# Reading a minibinder interface on a terminase small subunit

A helical tyrosine, with a phenylalanine one turn away, marks this site on the terminase small subunit from Mannheimia. The sequence shown may be one domain of the protein, and the binder has 94 residues.

Target: MPRIRTETLTEKQEAFCIAYLECGNILKAYQSVNTGSMKPHSMRARASEMMNDYRVFNELKQLIRARKAKGERLPKFRKGSLMAEWLESNNLKNDP

Starting binder: HPLSPRARALAREKRRRQREFLRVYRRLLRDPNAERRRKARKLGRSQLRRLRRAQRRAKRKIAANPGNEEGDKRQINKVINLAQIAKSKLEDLQ

Backbone model:
């Protein structure tokens, strides 16, 4: 099965993953990697679409597991978010 | 107005990804571990509901915007992403 560019992260997606893991906020992370002018409602929609890209989700899982293996703490993610729910389901929340 | 050739190809990929999700879901419902079966049922039912809703929304938006290839591909991709994320969540239960 060939690996094509639709299966790999773009540079913007990679930067989003890094930013999101630093701040825990989808919109702030998206804004940090997207310098174009955009209406607020479009910005939120685009940010949501980036977060819900399966390649981004899979990369975030990999990065989180690597951080946990190193004993690093994670930012707080919004309650009910994809990452918050995934962390809860997989017992990967920060240690007390 | 029919989908463009590229959008049709993407729709075929969408159907493949939906089938992959269902295959994993059905397999986990037969897992010998009772705790994994319970988690898979709860998560899988939730994800299937979301996937069905997303599919209906995508069909409505595609029908509402005839001849919009980029819009069609965007809607189809949303369903692909949801199917892949749902499958990935289920696989993590193993």

All structures and binding effects here come from computer prediction, not laboratory testing. Each mutant is built on, and compared with, the best design so far. Substitutions are always in the binder, and their contact partners belong to the target.

## The third helix and the target's tyrosine

Binder R74 forms a salt bridge with target E49 near the like-charged R46, while binder N81 rests on N52 and D53 and hydrogen-bonds to the Y54 backbone. What do R74K and N81V do together?

Prediction: The mutant ranks far worse, with no reliable binding pose. Valine cannot make that side-chain hydrogen bond, and lysine keeps the charge with less reach; either might matter.

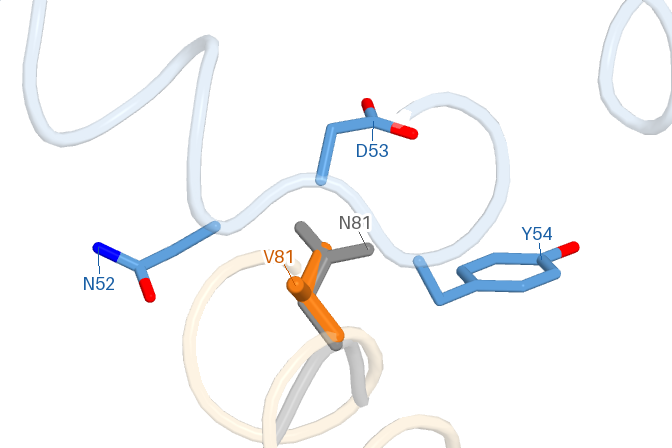
N81V overlaid on the earlier pose by target N52, D53 and Y54, with the old side chain gray, the new one orange and target residues blue. In every panel, a dashed line is a polar contact in that particular model; the text counts only contacts that most of the models share.

Binder R17 pairs with target E7, and binder Q84 lies against Y54. How does a mutant with R17E and Q84E fare?

Prediction: Computed binding goes down sharply, and the binder's placement is uncertain. Glutamate at 17 could repel E7, while a charge at 84 may sit poorly against an aromatic ring.

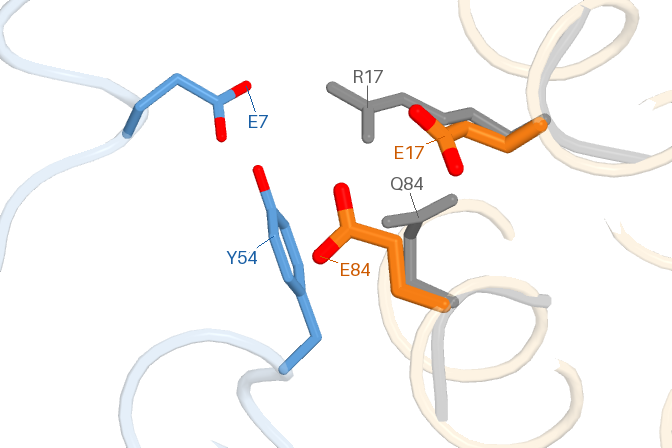
Q84E and R17E overlaid on the earlier pose, with target E7 and Y54.

N81E replaces the asparagine bonded to the Y54 backbone, and K89R replaces a lysine resting on target F57. What follows?

Prediction: The pair is predicted to be strongly deleterious, leaving no trustworthy pose. Glutamate would bring negative charge beside target D53, although the arginine may share the blame.

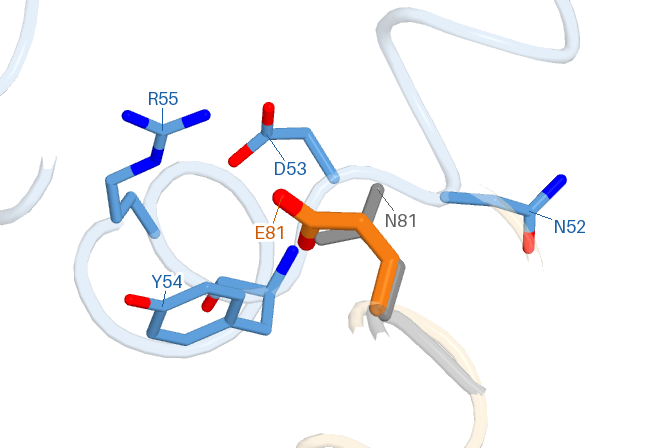
N81E overlaid on the earlier pose, beside target N52, D53, Y54 and R55.

Binder L43 has no lasting target contact, whereas Q84 touches Y54. What is the effect of L43G with Q84L?

Prediction: This mutant ranks better and becomes the best design so far. L84 packs against R5 as well as Y54, and G43 makes no steady contact. Binder K89 gains packing on target L82 and a salt bridge to E85, while binder N81 loses N52 and binder S88 loses its hydrogen bond to N58. Leucine plausibly suits the tyrosine ring, but neither substitution is tested alone.

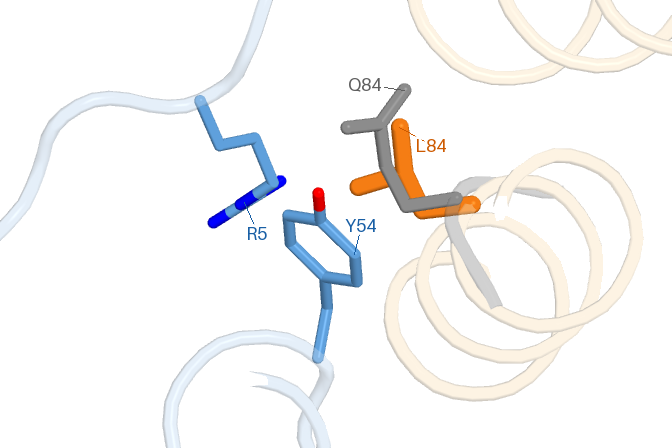
Q84L with target R5 and Y54.

Binder R50 only grazes target N52 and L82, and R74 still pairs with E49. Where do R50N and R74T leave the design?

Prediction: It scores far below the best design so far, without a dependable pose. Threonine is short and uncharged, so the lost salt bridge is a possible cause.

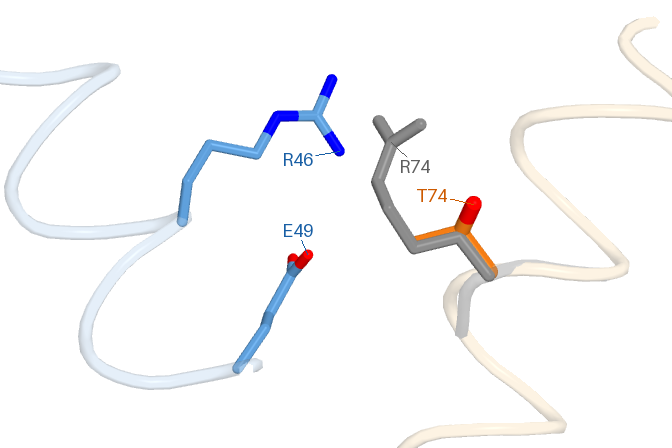
R74T overlaid on the earlier pose, near target R46 and E49.

## The aromatic patch and its surroundings

Binder I85 nestles among target N52, Y54, F57 and L82, while binder E20 brushes P2 and R3. How do E20F and I85F affect the complex?

Prediction: They are predicted to destabilize it greatly, and no clear pose emerges. A rigid ring may not fit the space that isoleucine fills.

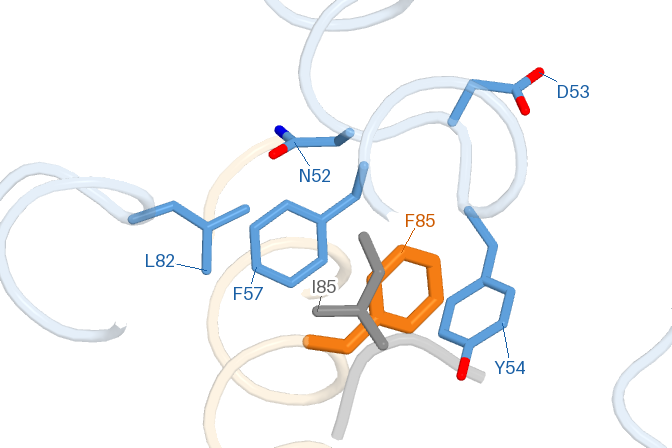
I85F among target N52, D53, Y54, F57 and L82.

E20W alters the same light contact with P2 and R3, and L93Y replaces a leucine just reaching target S89. What happens?

Prediction: The ranking is far worse. Y93 packs on S89, and W20 finds no consistent partner. These contacts do not explain so large a drop.

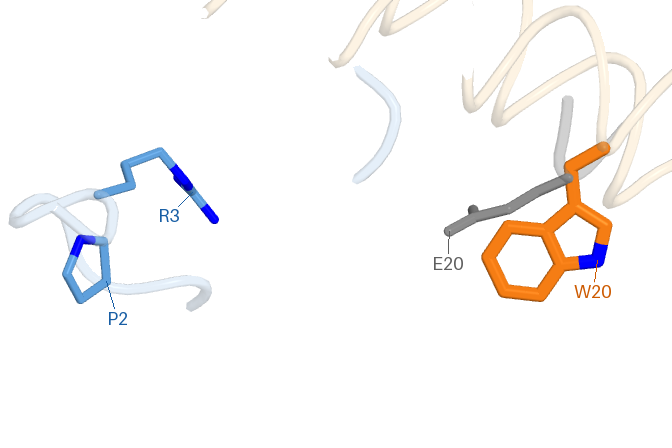
E20W with target P2 and R3.

Binder N77 skims target R5, and binder S88 hydrogen-bonds to K61. What comes of N77Y with S88E?

Prediction: Computed binding falls steeply, and the pose is unresolved. Glutamate could in principle pair with K61, but may be too long for a spot beside F57. The bulky tyrosine is another suspect.

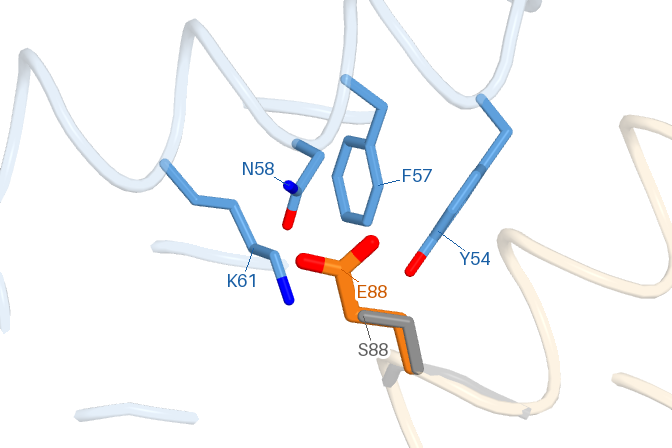
S88E overlaid on the earlier pose, by target Y54, F57, N58 and K61.

R74H changes the partner of E49, and I85M changes the residue lodged among N52, Y54, F57 and L82. How does this mutant rank?

Prediction: It ranks much worse and has no credible pose. Histidine is mostly uncharged, and flexible methionine may not reproduce isoleucine's branched shape.

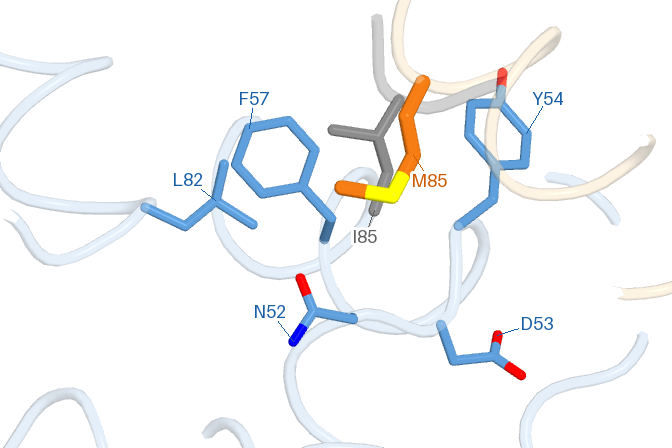
I85M among target N52, D53, Y54, F57 and L82.

## The target's N-terminus and the helices facing it

Binder R17 now rests on target R3 and hydrogen-bonds to its backbone, while L84 lies against R5 and Y54. What do R17S and L84E bring?

Prediction: A large fall in computed binding results. The pose shifts, S17 has no steady partner, and E84 keeps only Y54. Binder R74 also loses its bridge to E49. A charge on the tyrosine ring may be what unsettles the fit.

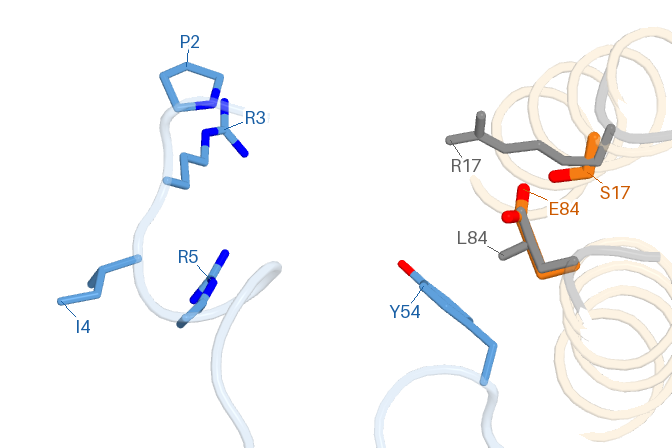
L84E and R17S with target P2, R3, I4, R5 and Y54.

Binder L82 has a glancing contact with target N52, and binder D92 pairs with K61 and hydrogen-bonds to W86. What is expected of L82R with D92P?

Prediction: The combination is strongly deleterious in the model, which cannot place the binder reliably. Proline can make neither of aspartate's interactions and probably distorts the helix.

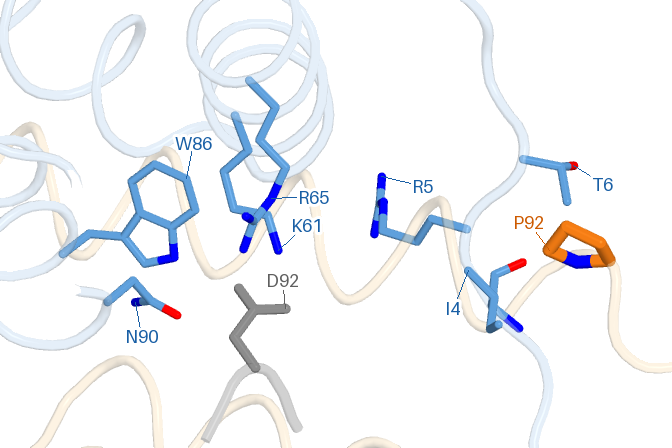
D92P overlaid on the earlier pose, with nearby target residues including K61, W86 and N90.

R16A shortens a side chain at the fringe of target R3, and L84D replaces the leucine on R5 and Y54. What is the result?

Prediction: The mutant scores far below the best design so far, with its docking uncertain. Like both mutants with glutamate there, it is consistent with position 84 disfavoring acids.

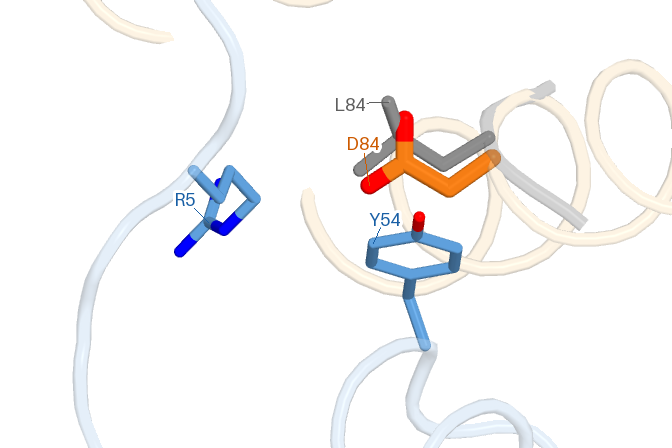
L84D overlaid on the earlier pose, beside target R5 and Y54.

Binder R17 holds target R3, and N77 lightly meets R5. How does the complex respond to R17F and N77D?

Prediction: The pair is predicted to destabilize it severely. In a shifted pose, F17 lies on target E85 and S89, and D77 pairs with K61. Binder N81 loses its bond to the Y54 backbone, so the new contacts seem to come at the expense of the earlier fit.

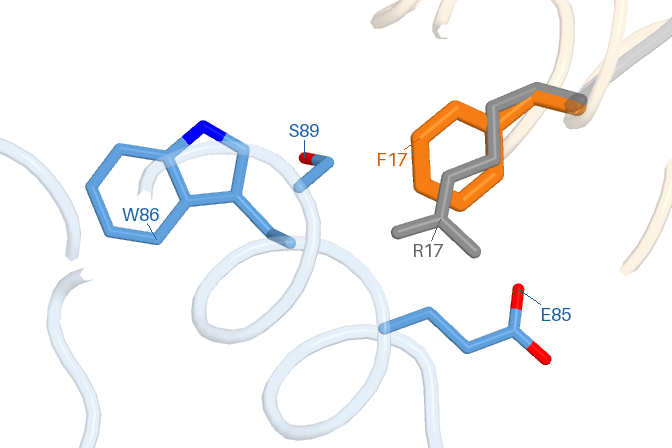
R17F with target E85, W86 and S89, the old binder overlaid on the new pose.

## Around the target's tryptophan and along the third helix

Binder Q18 has no regular target contact, while K89 lies on target F57 and L82 and pairs with E85. What do Q18I and K89M do?

Prediction: Computed binding goes up, making this the best design so far. M89 gives up the salt bridge but packs against target F57, L82, E85 and W86; I18 has no steady partner. Binder K39 gains a hydrogen bond to the target S89 backbone, binder S46 gains one to E85, and binder R50 settles on target L82. This largely nonpolar recess probably suits methionine, though Q18I may contribute.

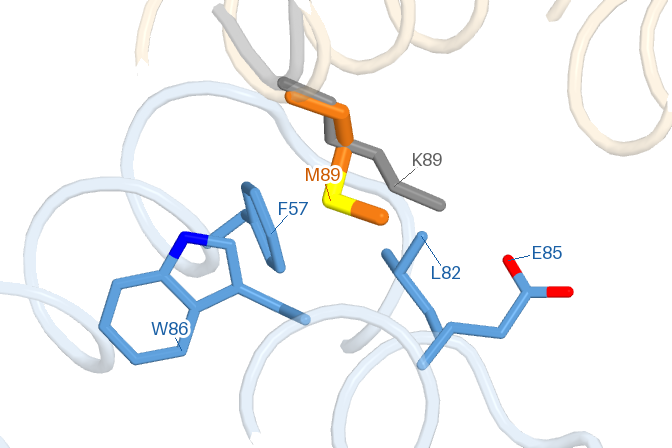
K89M with target F57, L82, E85 and W86.

Binder R17 now sits near the like-charged target R5, and binder K78 rests on E49. What about R17N with K78N?

Prediction: The pair is predicted to be neutral and is not carried forward. N17 has no lasting contact, N78 both packs on and hydrogen-bonds to E49, and binder M89 loses target L82. Small gains and losses may cancel. Arginine at 17 appears dispensable here, so its removal may not explain the earlier drops.

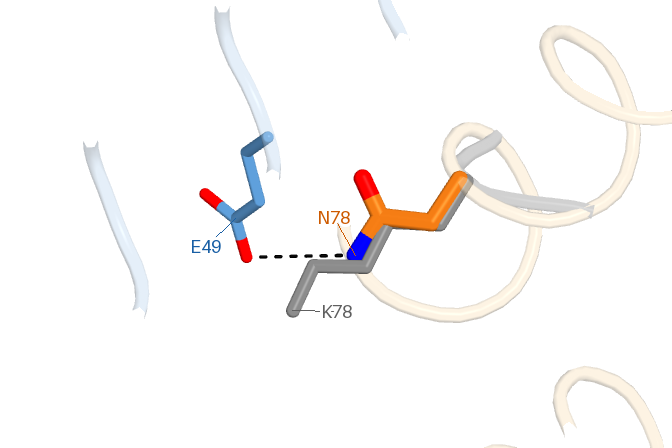
K78N beside target E49.

Binder K39 bonds to the target S89 backbone, while N81 touches D53 and bonds to the Y54 backbone. How do K39E and N81F fare?

Prediction: They rank far worse, with no convincing pose. Both backbone hydrogen bonds are presumably lost, and phenylalanine may crowd the space at 81.

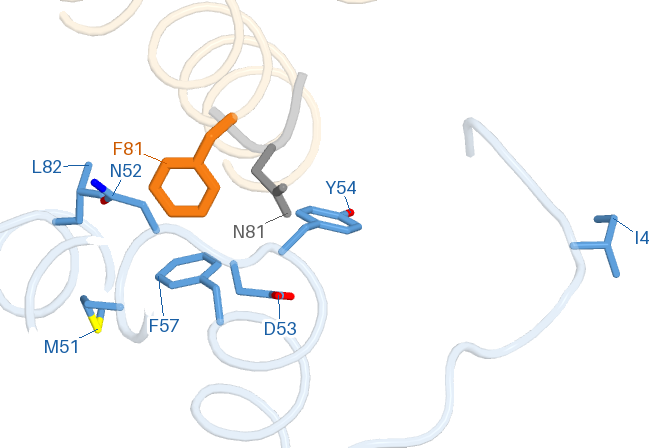
N81F overlaid on the earlier pose, with nearby target residues including N52, D53, Y54 and F57.

R74Y replaces the arginine paired with E49, and M89D replaces the methionine against target F57, L82, E85 and W86. What follows?

Prediction: Computed binding goes down a long way. Y74 merely packs on E49, and D89 pairs with K61 instead of filling the recess. Binder K78 loses E49, and binder L82 and I85 lose N52. The new salt bridge apparently cannot repay these losses.

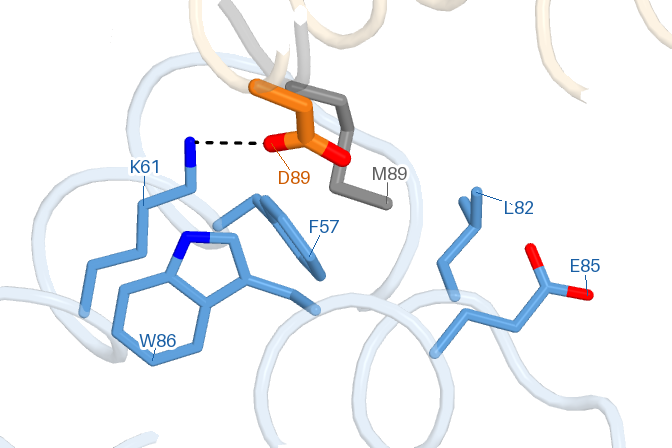
M89D with target F57, K61, L82, E85 and W86.

Binder I85 sits among target N52, Y54, F57 and L82, and L93 now rests on target S89. What is the effect of I85G with L93I?

Prediction: The mutant scores far below the best design so far. G85 hardly reaches Y54 and F57, and I93 only brushes N90. Binder N77 gains a hydrogen bond to R5, but binder K39 loses its bond to S89 and binder M89 loses F57. Glycine likely leaves a cavity and loosens the helix.

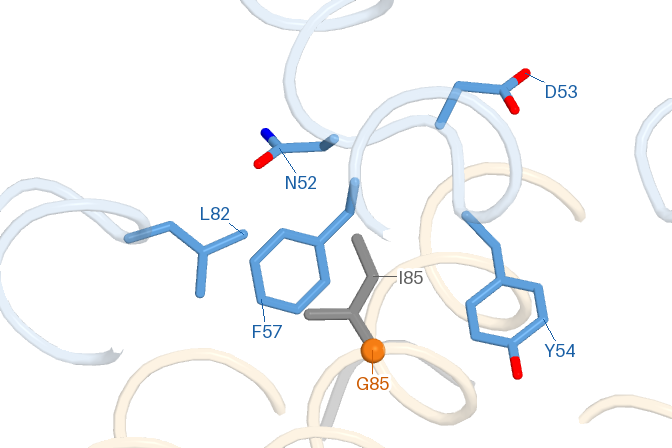
I85G among target N52, D53, Y54, F57 and L82.

## What this target wants from a binder

The best design overall carries Q18I, L43G, Q84L and K89M. It ranks far better than the start, and its interface is predicted with confidence.

Final binder: HPLSPRARALAREKRRRIREFLRVYRRLLRDPNAERRRKARKGGRSQLRRLRRAQRRAKRKIAANPGNEEGDKRQINKVINLALIAKSMLEDLQ

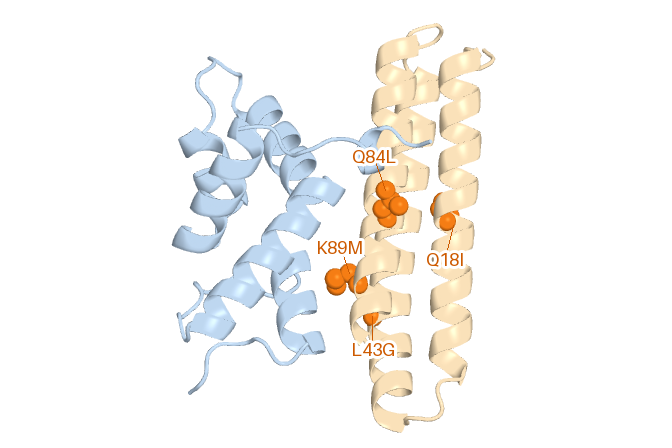
The whole final complex, with the target pale blue, the binder pale orange and side chains that differ from the start as orange spheres.

Every mutant carries two substitutions, so preferences at single positions are inferences. The predictions favor a nonpolar core on the binder's third helix: leucine at 84 against target Y54, isoleucine at 85 among Y54, F57 and L82, and methionine at 89 reaching W86.

Around that core, they favor keeping the binder's polar anchors: arginine at 74 for target E49, asparagine at 81 for the Y54 backbone, serine at 88 for K61, and aspartate at 92 for K61 and W86. Binder K39 and S46 add hydrogen bonds from the second helix, while positions 17 and 78 appear to tolerate asparagine together.

The predictions argue against acids at 84 or 89, a reshaped or missing side chain at 85, proline at 92, and replacing R74 or N81, even with a swap as mild as lysine for arginine.